The target is UDP-2,3-diacylglucosamine diphosphatase from Bacteroidota, an enzyme of lipid A biosynthesis.

Target sequence, possibly one domain: MNRILQPGKKIYFASDFHLGAPSHQDSLTREKLLLAWLERIRHDAGVIFLVGDLFDFWFEYKRVVPKGYVRFLGKLAELSDAGIEIIVFLGNRDMWMTDYFETELNIQTIRRPRTFVFNDKKFLIGHGDGLGKGDYGYKVLQVIFEGKLPRFLFNYIMPANLGMYLGYIWTKFSWRKKRKPEQYLGDDKEHLVGYSKAVEAKEHHDFYIYGHRHTMADVQLTPTARYINLGDWIWYNSYAVFDGNDVTLTQFKPKD

Starting nanobody: QVQLVESGGGLVQTGDSLRLSCAASGRTSSISRMGWFRQAPGKERELVAAISTASGFTYYADFAKGRFTISRDNAKNMLYLRMSSLKPEDTAVYYCAALYISPSGYGPVLKYYWGQGTQVTVSS

A model of the two together, with the target as the first chain:
Amino acid sequence: MNRILQPGKKIYFASDFHLGAPSHQDSLTREKLLLAWLERIRHDAGVIFLVGDLFDFWFEYKRVVPKGYVRFLGKLAELSDAGIEIIVFLGNRDMWMTDYFETELNIQTIRRPRTFVFNDKKFLIGHGDGLGKGDYGYKVLQVIFEGKLPRFLFNYIMPANLGMYLGYIWTKFSWRKKRKPEQYLGDDKEHLVGYSKAVEAKEHHDFYIYGHRHTMADVQLTPTARYINLGDWIWYNSYAVFDGNDVTLTQFKPKD
Amino acid sequence: QVQLVESGGGLVQTGDSLRLSCAASGRTSSISRMGWFRQAPGKERELVAAISTASGFTYYADFAKGRFTISRDNAKNMLYLRMSSLKPEDTAVYYCAALYISPSGYGPVLKYYWGQGTQVTVSS
Repeated sequence: MNRILQPGKKIYFASDFHLGAPSHQDSLTREKLLLAWLERIRHDAGVIFLVGDLFDFWFEYKRVVPKGYVRFLGKLAELSDAGIEIIVFLGNRDMWMTDYFETELNIQTIRRPRTFVFNDKKFLIGHGDGLGKGDYGYKVLQVIFEGKLPRFLFNYIMPANLGMYLGYIWTKFSWRKKRKPEQYLGDDKEHLVGYSKAVEAKEHHDFYIYGHRHTMADVQLTPTARYINLGDWIWYNSYAVFDGNDVTLTQFKPKD
Repeated sequence: QVQLVESGGGLVQTGDSLRLSCAASGRTSSISRMGWFRQAPGKERELVAAISTASGFTYYADFAKGRFTISRDNAKNMLYLRMSSLKPEDTAVYYCAALYISPSGYGPVLKYYWGQGTQVTVSS
């Protein structure tokens, strides 16, 4: 379905905020920076895509959600109430979210890559975890993490305090791998580039937009197709903007 | 283009402290990350520490944790590395590096710029 943006309206893309990590204070600082970004873009945002791993760990029980993130959640609610469309993709860190964003914030959540068409431009958007060849260790874990039985056991059998504690230990352990800057410039982008080329061979898309890799990338796949990786809000504070015609990858820099 | 000039190297004894400085000039507003790398004779260049110019987030290699501190003065466009409890294995040429974000729509976005290096020698 082709959607034509109102004149002057733009589409914004950002991912990999990892709120909750590495410490409460670091997370709070990053949360406030995200608020400043959202406030700056609100005047011309028609659609905001948040492309996964907004939280370093989010598990949603039937009647309980993780504490915290009040400023971020409140800002999203405010923008949604003001008529700005916000769409959230779930990443490998927050994929256990169920209906909280939809019921409380009126924000659609999407787990798998999806095609959108804006101003006659075709976008494939997704977080990027578990796509393409390679990363088979993660893909095995992904089957477990996304299974209905493990989720049922975790939700109903595991005490909530124990379950959340185990989740936070997992995120603390894996965070050490994510914070090392050199690891984000190499091998992982080849999997998503390969995946995107395979999709392009079957169906043309003007833009392939992903997170997950924690690197800023803007790669020409063909004369008419581009791959964009959104970076993160740990090293780069980066985001992409569709101005109605073209996509630009840039950084958020607060005044002063 | 960005130019980086290191200073503060020299000969010190085991257990001493040393402060390296790096002055950045040129289009410094496009720098996303700065860091220190070191290269000992016959070894590959390795990351010592890095700091984000956007967020202030810092990273330290395992050998540097607890002994080295990276910091930045935005007003002066200066990067520092305070090294304490120096050991003979810290002997290397230390390079200042800046990760530049290139305004390119269809190519590599991130590019490193390097300083000339400053020699640090730690005697036993």

The site combines loop residues, including R179 to P181 and I234 to Y236, with strand residues such as M216 and Q251. Both chains are numbered sequentially, without an antibody numbering scheme. All structures and binding outcomes here are computed, not measured. Each mutant is made from, and compared with, the incumbent, the best nanobody so far.

Problem. Could you tell me whether S32->P + Y59->H + L99->F loses or gains affinity?

Solution. It loses much of its predicted affinity. Originally, binder S32 and L99 touch target Y236, while binder Y59 lies against target R179, K180, P181 and W235. The mutant cannot be placed reliably, so no single mutation can be blamed.

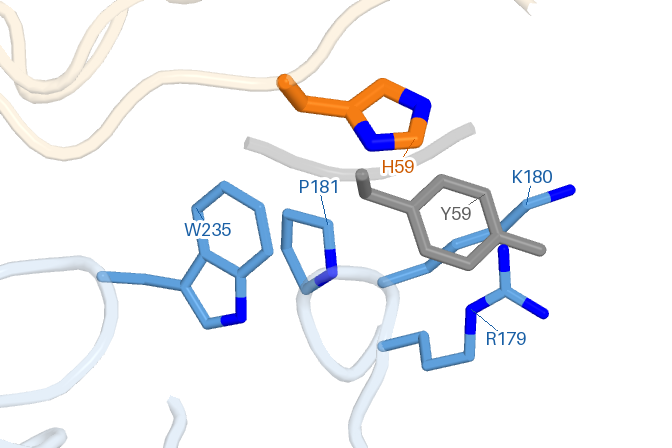
Y59->H near target R179, K180, P181 and W235, with the old side chain gray, the new one orange and target residues blue. Throughout, dashed lines are the polar contacts of just the one model drawn; the text follows the consensus of the predictions, so the two can differ.

Problem. Assess whether S32->L + F57->L damages binding.

Solution. It does; predicted binding suffers badly. Binder F57, in CDR2, rests against target W175, R179, I234 and W235. Leucine may replace its flat ring poorly, but no dependable pose emerges, and S32->L could also contribute.

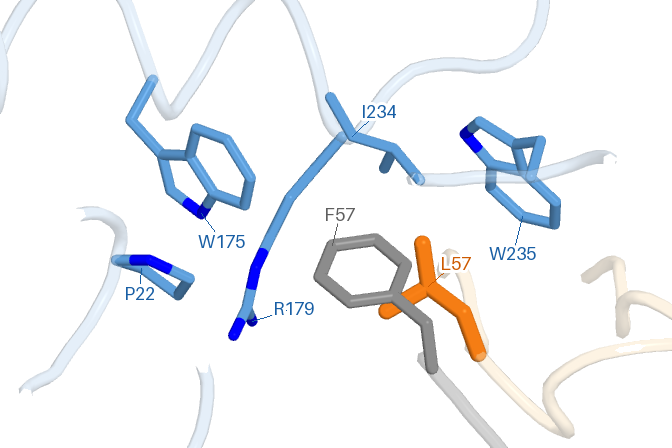
F57->L near target W175, R179, I234 and W235.

Problem. How does S52->N + V109->T look for binding?

Solution. Promising: predicted binding improves, and this becomes the incumbent. In CDR2, S52 hydrogen-bonds to the backbone of target W235. The longer asparagine, whose amide can both donate and accept, still touches W235 but bonds to the target's I234 backbone and N237. In CDR3, T109 gives up valine's contacts with target M216, A217 and D218. The new bonds plausibly help, though neither mutation is tested alone here.

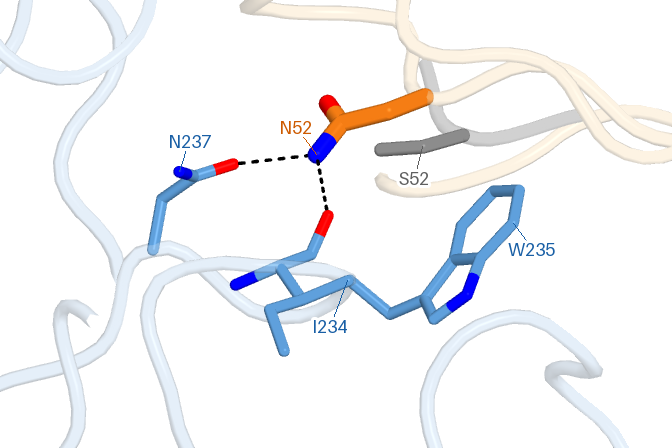
S52->N near target I234, W235 and N237.

Problem. Does F57->Y + I101->V lose or gain affinity?

Solution. It loses heavily in the prediction. Binder Y57 keeps phenylalanine's contacts with target P22, D26, I234 and W235 but leaves R179. The shorter V101 still reaches target M216 and Q251 but misses Y236. Either change could matter.

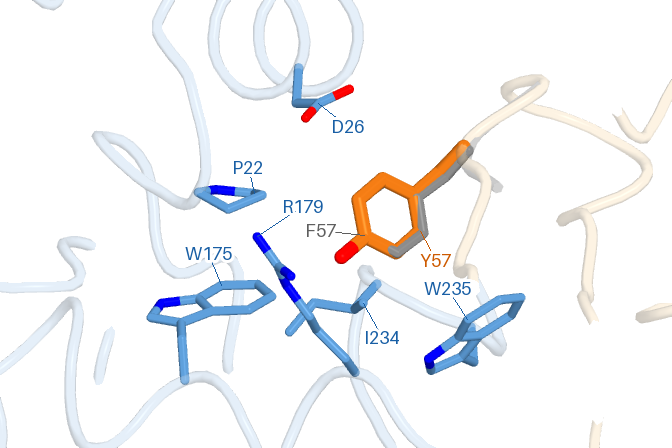
F57->Y near target P22, D26, R179 and W235.

Problem. Assess whether F57->Y + S104->T damages binding.

Solution. It does; modelled binding suffers greatly. Binder Y57 again leaves target R179, as does the backbone hydrogen bond from binder T58. Position 104 gives up only a glancing contact with target D218, making tyrosine the likelier culprit.

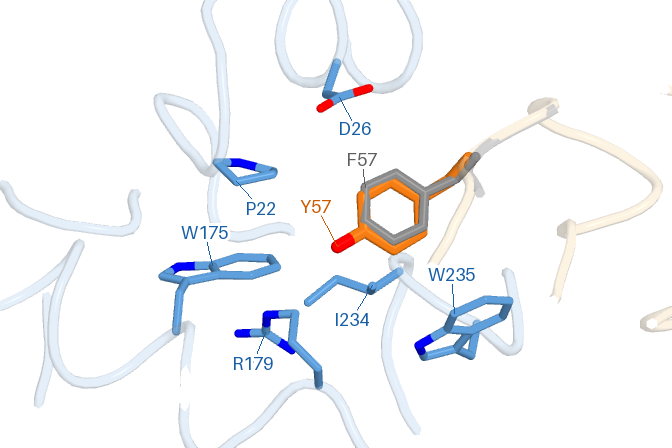
F57->Y near target R179, I234 and W235.

Problem. How does F57->Y + I101->Q look for binding?

Solution. Very poor; predicted binding deteriorates sharply, with no trustworthy pose. Both mutations add polarity at packing positions, binder I101 having lain against target M216, Y236 and Q251. That may be costly, but their effects cannot be separated.

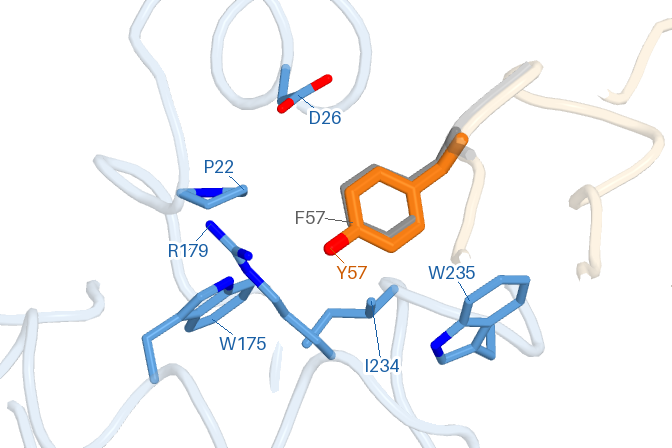
F57->Y near target P22, D26, I234 and W235.

Problem. Please tell me whether F57->L + Y112->F loses or gains affinity.

Solution. A large loss is predicted, and the pose is uncertain. Binder Y112 has no persistent target contact to lose, so suspicion falls on removing the ring at 57.

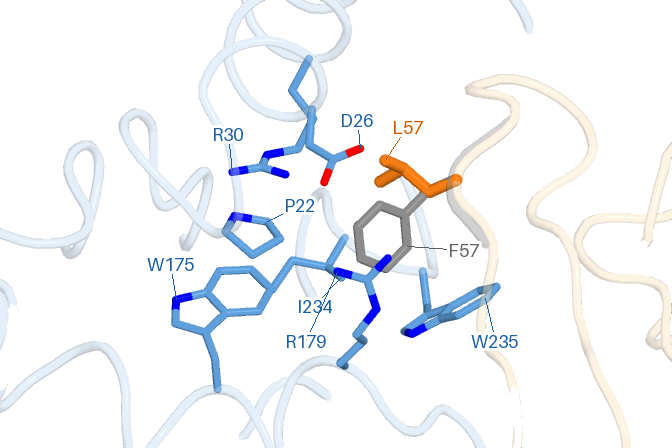
F57->L, laid onto the incumbent's pose, near target P22, D26, I234 and W235.

Problem. Assess whether F57->Y + G105->I + Y112->F damages binding.

Solution. It does; computed binding suffers severely. Besides the recurring tyrosine, a branched side chain replaces binder G105, which only grazes target D218. This might restrict CDR3, but there is no reliable pose to check.

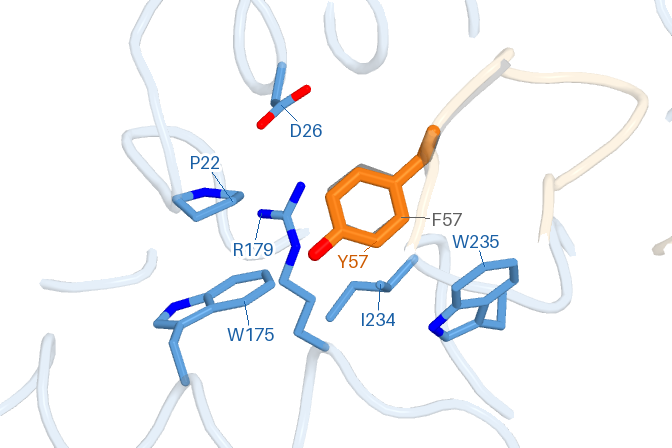
F57->Y, laid onto the incumbent's pose, near target R179, I234 and W235.

Problem. How does N52->S + F57->Y + Y112->E look for binding?

Solution. Very poor; predicted binding falls steeply. The nanobody shifts, and S52 trades asparagine's bonds to target I234 and N237 for its former bond to the W235 backbone. Binder Y57 retains only target I234 and W235, while E112 merely brushes target Q183. A weaker CDR2 grip is a reasonable inference.

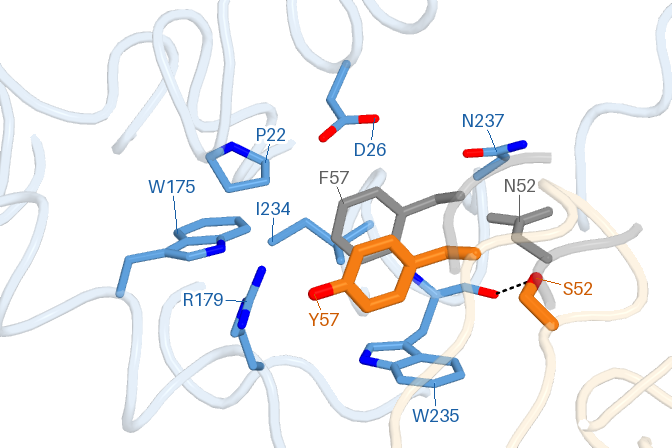
F57->Y and N52->S near target I234, W235 and N237.

Problem. Does Y59->W lose or gain affinity relative to the incumbent?

Solution. It loses predicted affinity. Tryptophan touches the same target residues as tyrosine (R179, K180, P181 and W235), so the larger ring finds no new partner. The contacts do not explain the decline.

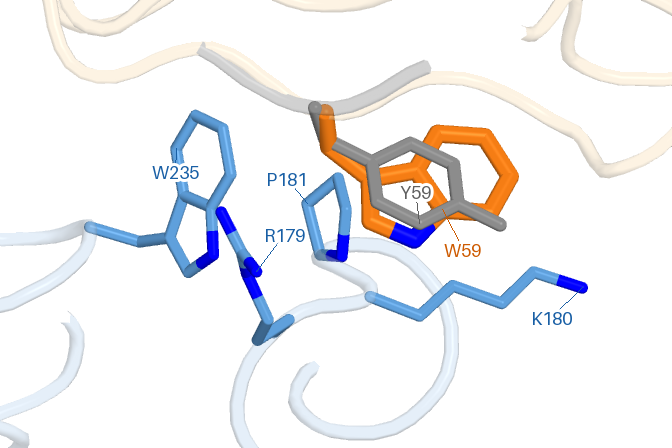
Y59->W near target R179, K180, P181 and W235.

Problem. Assess whether T58->Y damages binding.

Solution. It does; predicted binding suffers badly, leaving no credible pose. Binder T58 bonds to target R179 through its backbone, which tyrosine could in principle also do. Perhaps the bulky ring disturbs the placement of its neighbours F57 and Y59.

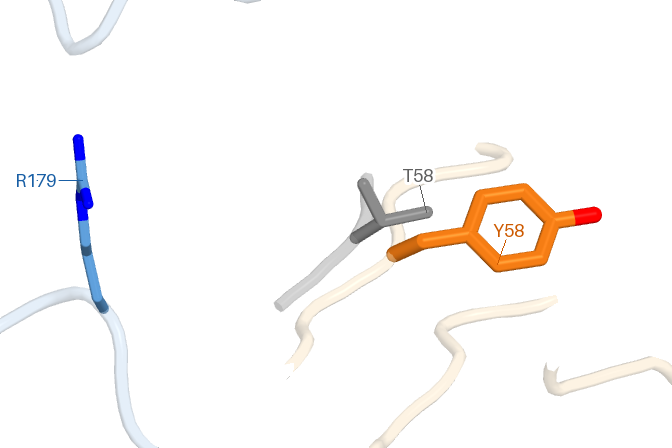
T58->Y near target R179.

Problem. How does A54->I look for binding?

Solution. Promising: modelled binding improves, and I54 is carried forward. Alanine at this CDR2 position reaches only target P254, whereas isoleucine also reaches L33 and N237. The larger hydrophobic side chain probably fills space that alanine leaves open.

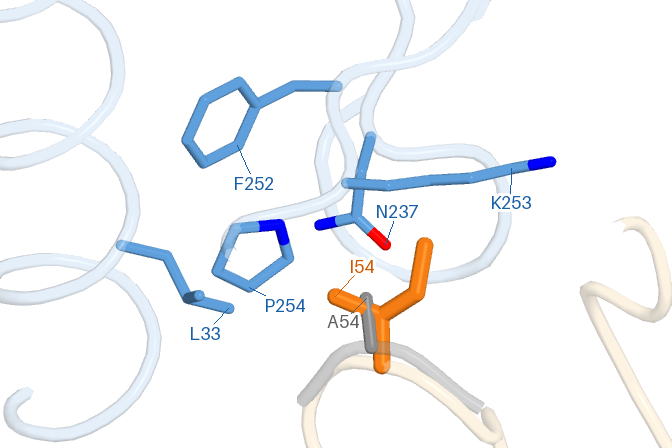
A54->I near target L33, N237 and P254.

Problem. Could you say whether I54->L loses or gains affinity?

Solution. It loses a great deal of predicted affinity. Leucine keeps isoleucine's partners and adds target F252, but binder L47 leaves target K180 and P181, and binder I101 leaves target Q251. Different branching may seat the nanobody less well, so hydrophobicity alone seems insufficient.

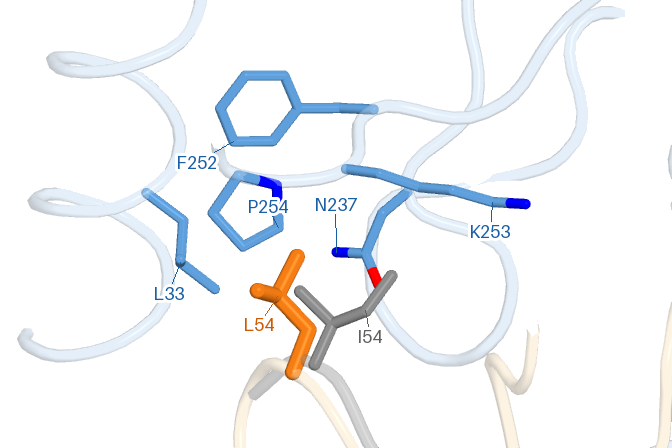
I54->L near target L33, N237, F252 and P254.

Problem. Assess whether S30->T + R33->P + G107->Y damages binding.

Solution. It doesn't; predicted binding improves, and all three mutations join the incumbent. In CDR1, T30 turns a faint contact with target K253 into a backbone hydrogen bond. Binder P33 rests on target Y236, whereas arginine touched P181 and W235. In CDR3, Y107 lies against target D218, which glycine scarcely reached. The pose shifts, gaining a backbone bond from binder S32 to target Q251 and losing those from binder S29 and T58. The benefit cannot be assigned to one mutation.

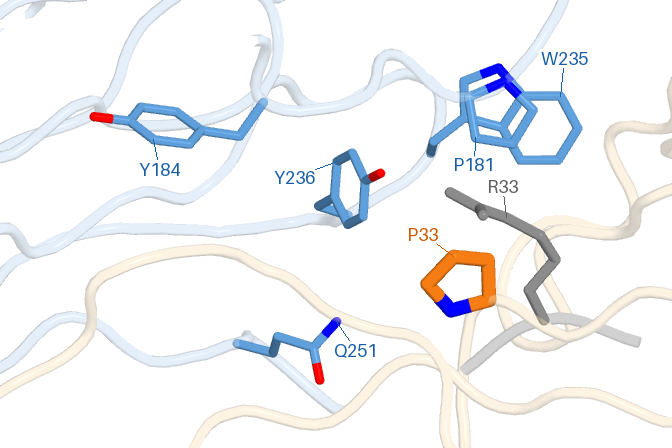
R33->P near target P181, W235 and Y236.

Problem. How does T109->V look for binding?

Solution. Unremarkable, with predicted binding about unchanged, so T109 stays. Valine touches target Y184 where threonine has no lasting contact, to no evident benefit. This hints that N52 drove the earlier gain, although the pose has since moved.

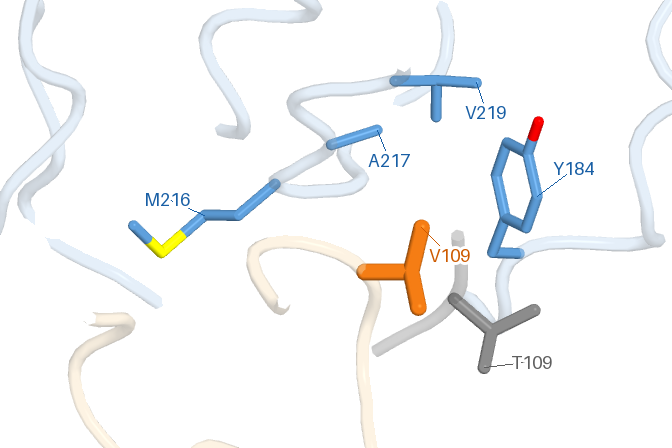
T109->V near target Y184, M216, A217 and V219.

Problem. Does S29->L + L99->V + Y106->F lose or gain affinity?

Solution. It loses computed affinity. Binder L29 drops serine's faint contacts with target K253 and D256, and the shorter V99 hardly reaches target Y236. Binder F106 leaves target Q220, which Y107 picks up. Looser packing on Y236 may be responsible, but is not isolated.

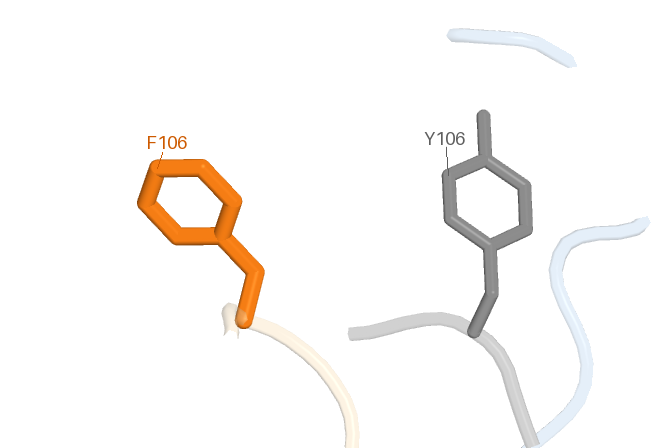
Y106->F, with the old binder laid onto the new pose and no target residue near enough to draw.

Problem. Assess whether Y106->K + Y107->R + Y112->E damages binding.

Solution. It doesn't; predicted binding is roughly stable, and the incumbent stays. Binder K106 loses target Q220, but R107 moves from target D218 to hydrogen-bond with Q220, possibly compensating. Binder position 112 skims target Q183 either way.

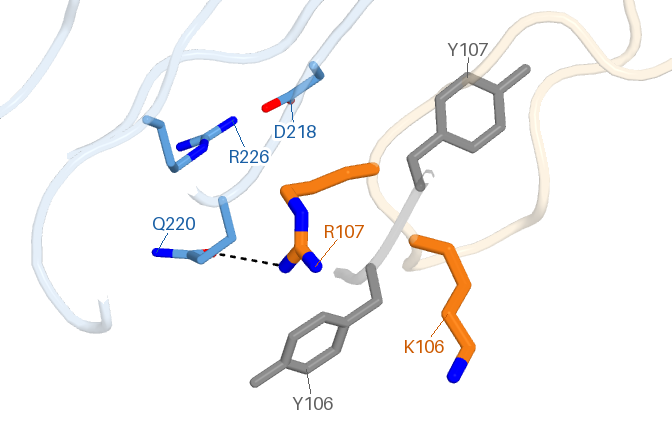
Y107->R and Y106->K near target D218, Q220 and R226, with the old binder laid onto the new pose.

The best design carries S30->T + R33->P + S52->N + A54->I + G107->Y + V109->T. It is predicted to bind far better than the start, with a confidently modelled interface.

Final sequence: QVQLVESGGGLVQTGDSLRLSCAASGRTSTISPMGWFRQAPGKERELVAAINTISGFTYYADFAKGRFTISRDNAKNMLYLRMSSLKPEDTAVYYCAALYISPSGYYPTLKYYWGQGTQVTVSS

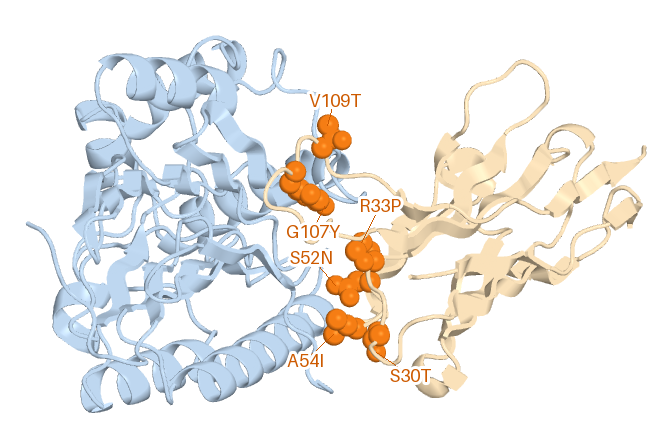
The final complex, with the target pale blue, the binder pale orange and side chains that differ from the start as orange spheres.

The predictions favor an interface carried by CDR2. They favor asparagine at 52 for hydrogen bonds to target I234, W235 and N237, and isoleucine at 54 against target L33 and P254. They also favor keeping the aromatic F57 and Y59 around target W235. Support appears to come from hydrophobic P33 and L99 on target Y236, I101 and L110 on target M216, and CDR1 backbone bonds to target Q251 and K253. Binder positions 106, 107, 109 and 112 appear more tolerant.

The predictions disfavor leucine at 54, tyrosine at 58 and tryptophan at 59, each tested alone. Replacing F57 with tyrosine or leucine also looks best avoided: every such mutant is predicted to bind far worse, although each carries other mutations too.